A methionine on one of the target's helices sits at the center of this binding site, and side chains from the binder's framework and all of its CDR loops gather around it. The target is a helix-turn-helix domain protein from Runella slithyformis, and the binder is a nanobody of 119 residues.

Target sequence: MEDLSIKVRKLREVYGYSQESVAYQMGISQAAYSKKERGKTRFTFTCIETLAKVYELSFMELVSLSTQTLLIRAIEANKFDAAA

Starting nanobody: QVKLQESGGGLVQPGESLTLSCAVSVRISSIPLMGWYRQAPGKQREMVASIRGDRPLDYLDSVKGRFTVSRDNTKNTVKLQMNSLKPEDTAIYYCNAVDIEDLYADNYWGQGTQVTVSS

The two are predicted to dock like this:
């Protein structure tokens, strides 16, 4: 069992995104997004689908791959982008 | 405890077909998301195909048109039909089921089945 709130928070932090930026991409308020990261509101399929698009993941990859796996891939992507 | 068991792997020649099957220990209709991953030696595990309910969601680009994922609630299985197999498809294939409940994703993985396509 893996906490989706923690996973999406860590992904956002590694990508260097603000909560406001992610909320904008999801079409919700920053306050509503903050509640999701703090574990106060449920992750719907639409919410997960939209979050997956933010990080250029499929729905399946976001929910099935471990947080560690996703963070390693994100760090490698940022490292490659930074070099460019 | 949810258990997944893959079957159908083996050694085949290029261009041949295999059907992978994943048997599920609980009613598959209660698990909305399932799929197949594969991992070749020295490579990261990659998503091959996913299905939500009876509707396929995504396929890995390199397998589109060759692989088909399907779900049979009456037999409590998920299948991966693999046609036109290539040496690049050689990997351990894993069945995955995800149950999303409130704030948590419960992931279940099979032990894997080896698919080897001779070069």

Residues are numbered sequentially along each chain, not by an antibody scheme. Every structure here is computed, and every effect on binding is judged from those models rather than measured.

The methionine is the target's M60, which neighbors F59, V63 and S64 in a largely hydrophobic patch. The nanobody's CDR3 reaches beyond this patch to the target's N-terminus and to the loop around R42 and F43. Each candidate carries mutations in the nanobody and is compared with the template, meaning the best design so far.

We begin with L33V in CDR1, and the mutant looks like an improvement in predicted binding. Leucine here rests against the target's F59 and M60. Valine keeps those contacts and also touches F45, so the shorter, branched side chain may fit more neatly beside the aromatic rings while remaining hydrophobic. This candidate becomes the template.

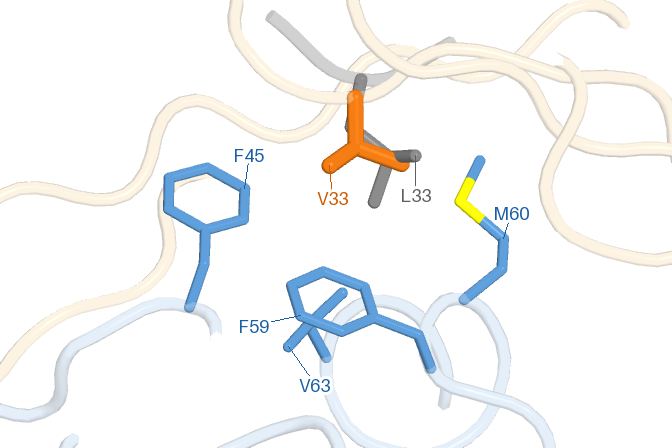
L33V is shown with the target's F45, F59, M60 and V63, with the old side chain in gray, the new one in orange and target residues in blue. Dashes in these pictures mark polar contacts in a single prediction; the text goes by what most predictions agree on, which may be fewer bonds.

Carrying I100E in CDR3, the modelled complex appears far less stable than the template. Isoleucine lies against the target's I48, F59 and V63, whereas the glutamate version cannot be placed on the target with confidence. The likely reason is that a carboxylate must give up its water to enter this oily patch and finds no partner in return. We keep isoleucine.

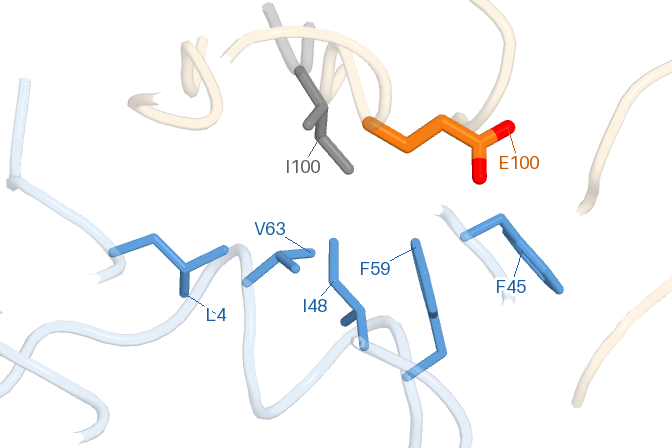
I100E is shown with the target's L4, F45, I48, F59 and V63.

The L57W/N96Y variant shows much poorer predicted binding. In the template, L57 of CDR2 touches the target's F59, and N96 of CDR3 sits against M60. With large aromatic rings at both positions, no reliable binding mode emerges. Crowding is a reasonable guess, but we cannot tell which mutation is responsible, and neither is kept.

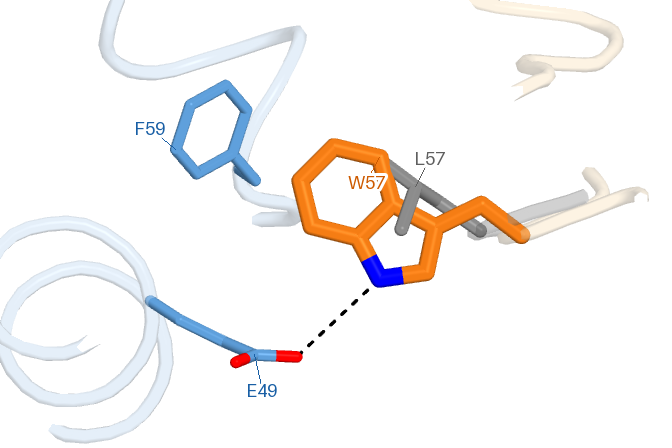
L57W is shown with the target's E49 and F59.

The G35K/R52V mutant looks like a large step backward in the prediction. G35 of CDR1 only grazes the target's M60, and R52 of CDR2 leans on F45. The candidate puts a long, charged chain where there was no side chain and also shortens the residue that reached F45. Either could explain why its position on the target becomes uncertain, so the template stands.

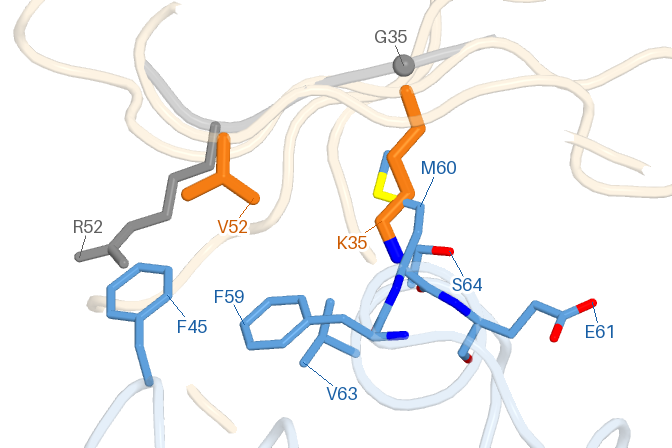
G35K/R52V, laid onto the template's pose, is shown with the target's F45, F59, M60, E61, V63 and S64.

With S50E/N107S, the computed complex appears much less stable than the template. The small S50 of CDR2 sits against the target's M60, while N107 of CDR3 hydrogen-bonds to the backbone of V63 and S64. The model finds no convincing arrangement for the mutant. Glutamate may be too large and charged for the methionine, or serine too short to reach the backbone, and we drop both.

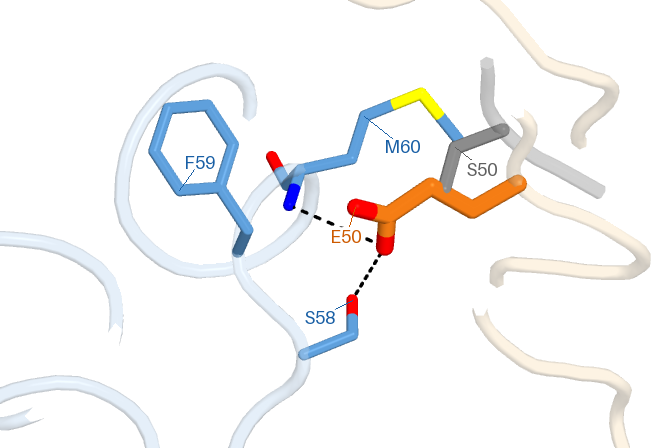
S50E is shown with the target's S58, F59 and M60.

The V98L/Y104L variant is predicted to bind far more weakly. Both positions are in CDR3, where V98 nestles against the target's M60, V63 and S64, and Y104 lies on M1 and D3. The substitutions seem mild, yet the complex is no longer well defined. Leucine may overfill the space at 98, though the pair does not separate that from the loss of the tyrosine. Neither is carried forward.

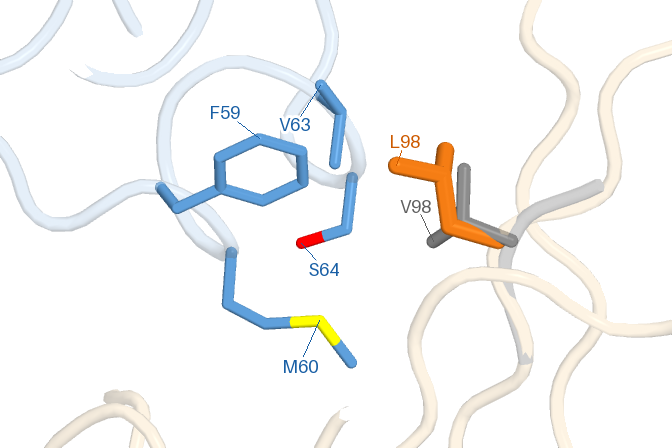
V98L, laid onto the template's pose, is shown with the target's F59, M60, V63 and S64.

The P32D mutant, in CDR1, looks like a gain in modelled binding. Proline has no consistent contact with the target, while aspartate touches F45, although the nanobody's I100 loses its contact with V63. A carboxylate is not an obvious partner for a phenyl ring, so the benefit may come partly from freeing the backbone of proline's constraint. P32D joins L33V in the template.

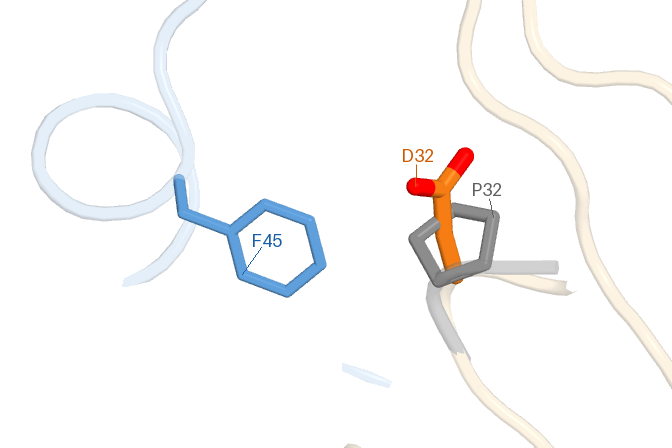
P32D is shown with the target's F45.

Carrying D106N/N107R in CDR3, the predicted complex appears far less stable than the template. D106 touches the target's M1, and N107 rests on S64 while hydrogen-bonding to the backbone of V63. The mutant has no dependable pose. This is the second unfavorable pair to replace N107, which hints that its compact amide matters, but the shift toward positive charge could also contribute. The template is unchanged.

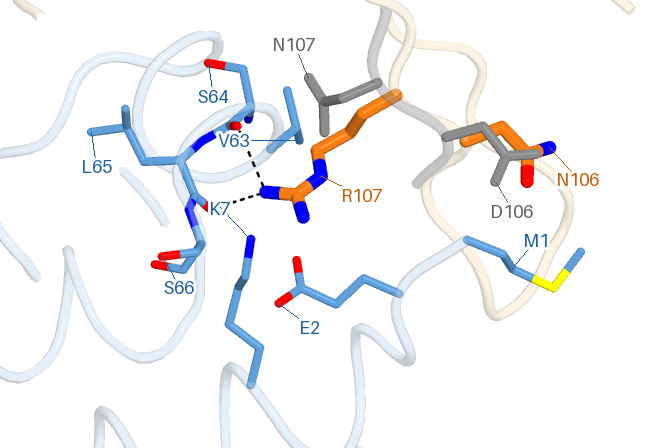
D106N/N107R is shown with the target's M1, E2, K7, V63, S64, L65 and S66.

The D32S/G35R variant shows much weaker computed binding. It replaces the aspartate that touches the target's F45 and again puts a long, basic side chain at the glycine beside M60. The model cannot settle on a complex. The resemblance to the G35K candidate casts suspicion on position 35, although each came with a second mutation. We set this pair aside.

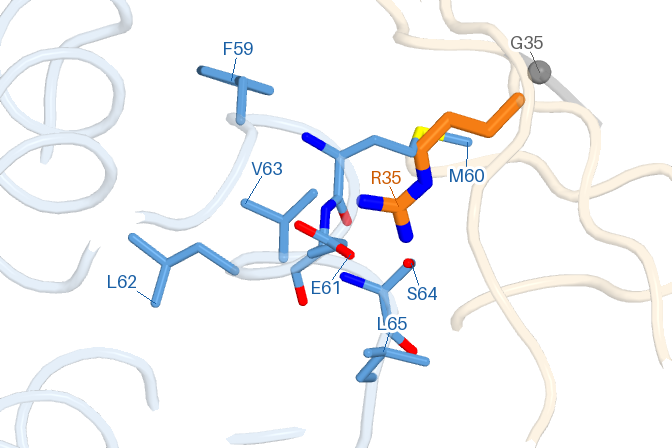
G35R, laid onto the template's pose, is shown with the target's residues F59 through L65.

Honestly, the D58G mutant looks like a major setback for predicted binding. The nanobody's D58, in CDR2, merely rests against the target's S58, yet with glycine there is no trustworthy placement on the target. That modest contact does not explain so large an effect. Glycine may loosen this stretch of the nanobody, and we retain aspartate.

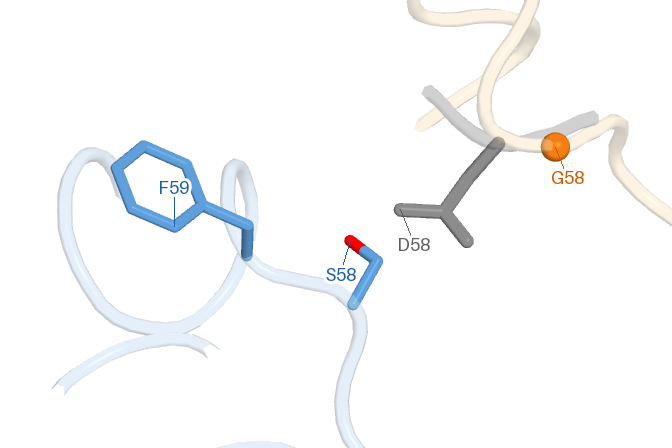
D58G is shown with the target's S58 and F59.

With L57A in CDR2, the modelled complex appears about as stable as the template. Leucine by now only brushes the target's F59, and alanine makes no lasting contact. Among other shifts, the nanobody's R52 leaves F45 for F59 and a salt bridge with E49, while its Y37 loses a hydrogen bond to the M60 backbone. The leucine side chain seems dispensable, but with no gain the template stays.

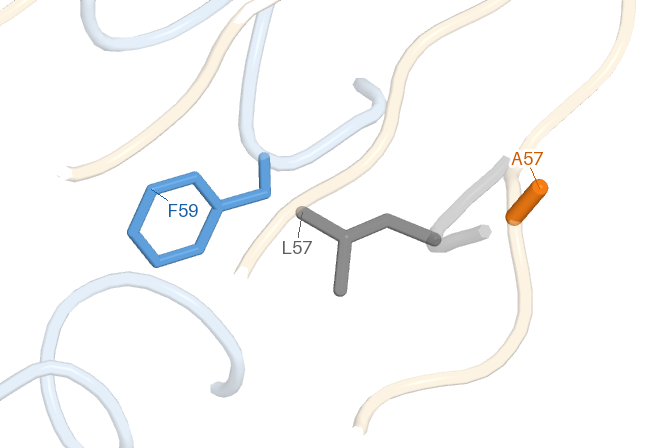
L57A is shown with the target's F59.

The G35I variant shows far poorer binding in the prediction. Glycine in this CDR1 position makes only glancing contact with the target's M60, and isoleucine leaves the complex without a credible pose. This time the mutation stands alone and is uncharged, which suggests that bulk is enough to cause trouble. What looks like an empty spot may be room the methionine needs, so glycine remains.

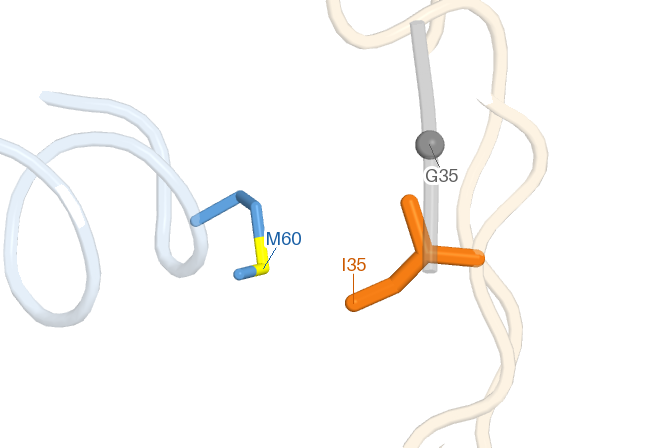
G35I is shown with the target's M60.

The L57N/L103N mutant looks like a step forward in predicted binding. In CDR2, N57 gives up leucine's faint contact with the target's F59. In CDR3, N103 keeps the backbone hydrogen bond to L4 and the contact with F43, trades G39 for R42, and adds hydrogen bonds to the backbone of T41 and F43. An amide suits such exposed loop backbone in a way leucine cannot. However, the nanobody's R52 also forms a salt bridge with E49, as it did with L57A, so the credit cannot go to one mutation. Both enter the template.

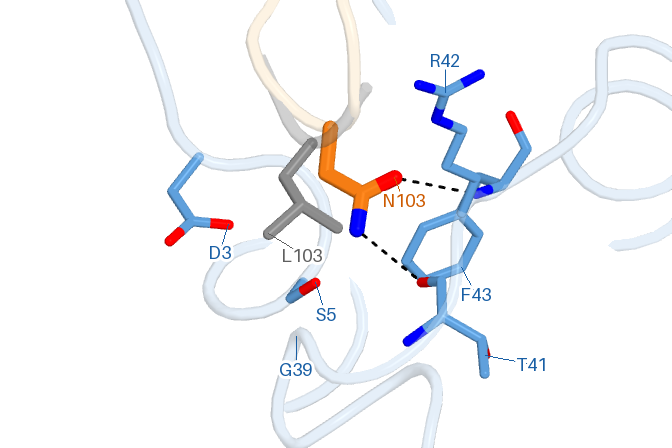
L103N is shown with the target's D3, S5, G39, T41, R42 and F43.

Carrying A105L in CDR3, the computed complex appears more stable than the template. Alanine pairs its backbone with that of the target's E2 and touches L4. Leucine preserves both interactions and extends its side chain to E2 and V63, probably filling hydrophobic space between the N-terminus and the central patch. The nanobody loses a hydrogen bond from Q44 to R73 and the contact of D106 with M1, but the balance is favorable and we adopt A105L.

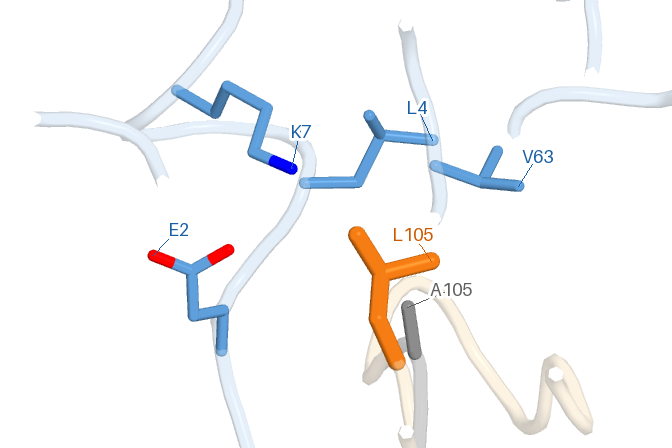
A105L is shown with the target's E2, L4, K7 and V63.

The G35P variant is expected to bind much more poorly. A complex is still modelled, but proline skims the target's S64 where glycine skimmed M60. Some contacts form elsewhere, while the nanobody's Y37, M47 and R52 lose their packing against M60, E61 and F59, respectively. Even this compact ring seems to disturb the fit, perhaps by straining the backbone as well as taking up room. We keep glycine.

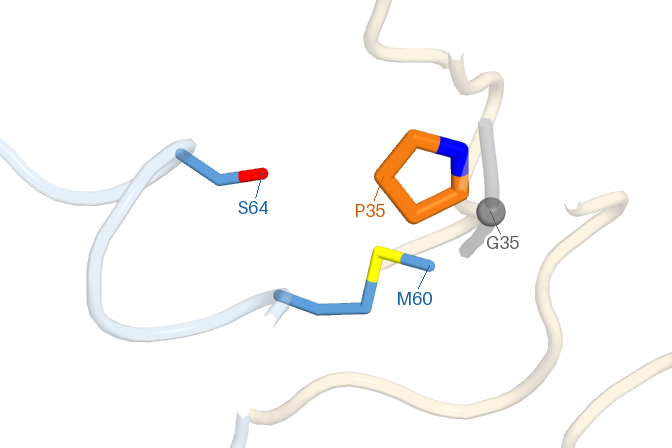
G35P is shown with the target's M60 and S64.

The V98T mutant, in CDR3, looks like a wash in the prediction. Valine contacts the target's V63 and S64, and the similarly shaped threonine keeps only V63. The nanobody's N96 and N107 lose hydrogen bonds to S64, while N107 gains one to the V63 backbone and N103 gains one to S5. These exchanges apparently cancel, and valine stays in the template.

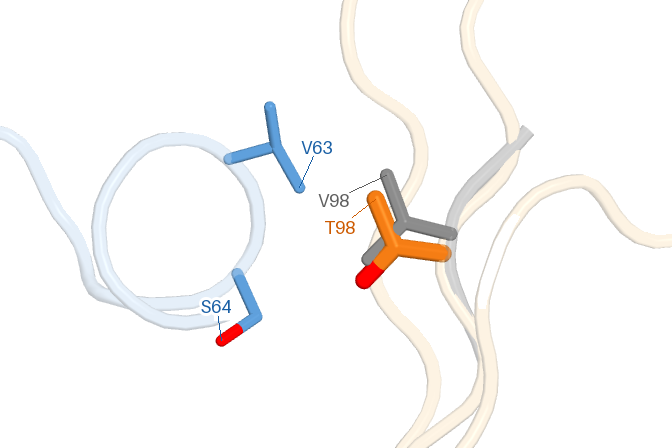
V98T is shown with the target's V63 and S64.

With D32E in CDR1, the predicted complex appears about as stable as the template. Glutamate touches the target's F45 just as aspartate does, and the only new interaction is a distant hydrogen bond from the nanobody's N103 to S5. The exact length of the acidic side chain seems to matter little, so we stay with D32.

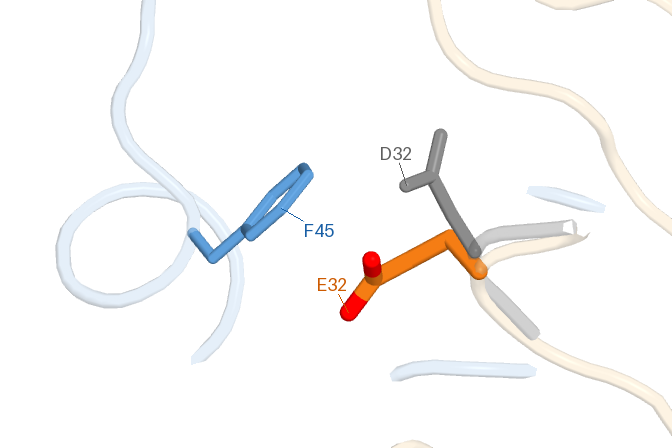
D32E is shown with the target's F45.

The Y104S variant shows essentially unchanged binding in the model. Tyrosine at this CDR3 position covers the target's M1 and D3, whereas serine touches only M1, and the bond from the nanobody's N103 to S5 appears again. The ring evidently contributes little. That makes V98L the likelier culprit in the earlier V98L/Y104L pair, without proving it. The template keeps Y104.

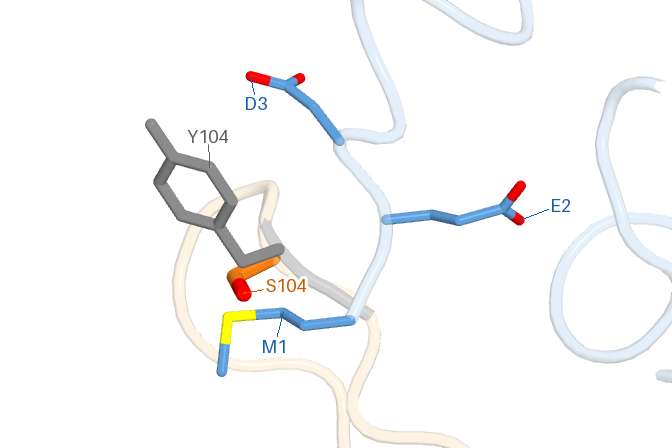
Y104S is shown with the target's M1, E2 and D3.

The N103Y mutant, in CDR3, looks like a step backward in predicted binding. Tyrosine retains the backbone bond to the target's L4 and lies against G39 and F43, much as the original leucine did, but loses asparagine's hydrogen bonds to T41 and F43. The nanobody's D102 picks up contacts with R42 and the F43 backbone, apparently too little to compensate. This supports the idea that the loop prefers a small hydrogen-bonding partner, and N103 stays.

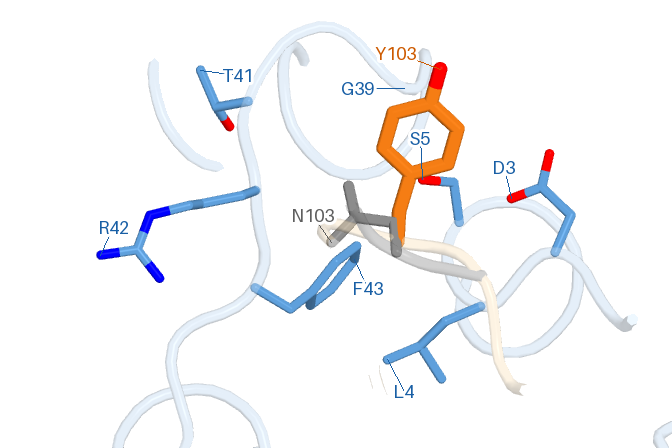
N103Y is shown with the target's D3, L4, S5, G39, T41, R42 and F43.

The best design overall carries P32D/L33V/L57N/L103N/A105L. Its interface is modelled with confidence, and it is predicted to bind far better than the starting nanobody.

Final sequence: QVKLQESGGGLVQPGESLTLSCAVSVRISSIDVMGWYRQAPGKQREMVASIRGDRPNDYLDSVKGRFTVSRDNTKNTVKLQMNSLKPEDTAIYYCNAVDIEDNYLDNYWGQGTQVTVSS

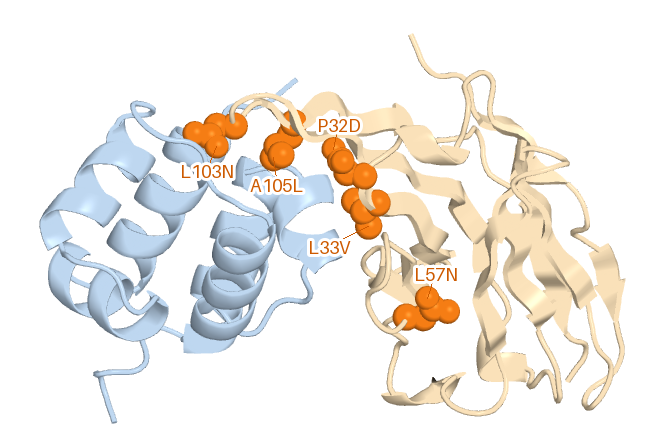
The whole final complex is shown with the target in pale blue, the nanobody in pale orange and the side chains that differ from the start as orange spheres.

For this target, the predictions favor a close hydrophobic fit over F45, F59, M60 and V63. On the nanobody, that means valine at 33, isoleucine at 100, a compact branched residue at 98 and glycine at 35, with Y37, S50 and N96 completing the surroundings of M60. Y37, N96 and N107 also supply hydrogen bonds to the target's S64.

Toward the edges, the models favor CDR3 pairing its backbone with the target's E2 and L4, leucine at 105 reaching L4 and V63, and asparagine at 103 bonding to the backbone of T41 and F43. Either acidic residue serves at 32, and the nanobody's R52 and R55 form salt bridges with the target's E49. Positions 57 and 104 tolerate small side chains.

The predictions argue against replacing G35, placing a negative charge at 100, reducing D58 to glycine or putting tyrosine at 103. Larger residues at 50, 96 and 98 and replacements for N107 also call for caution, although those were only tried alongside other mutations.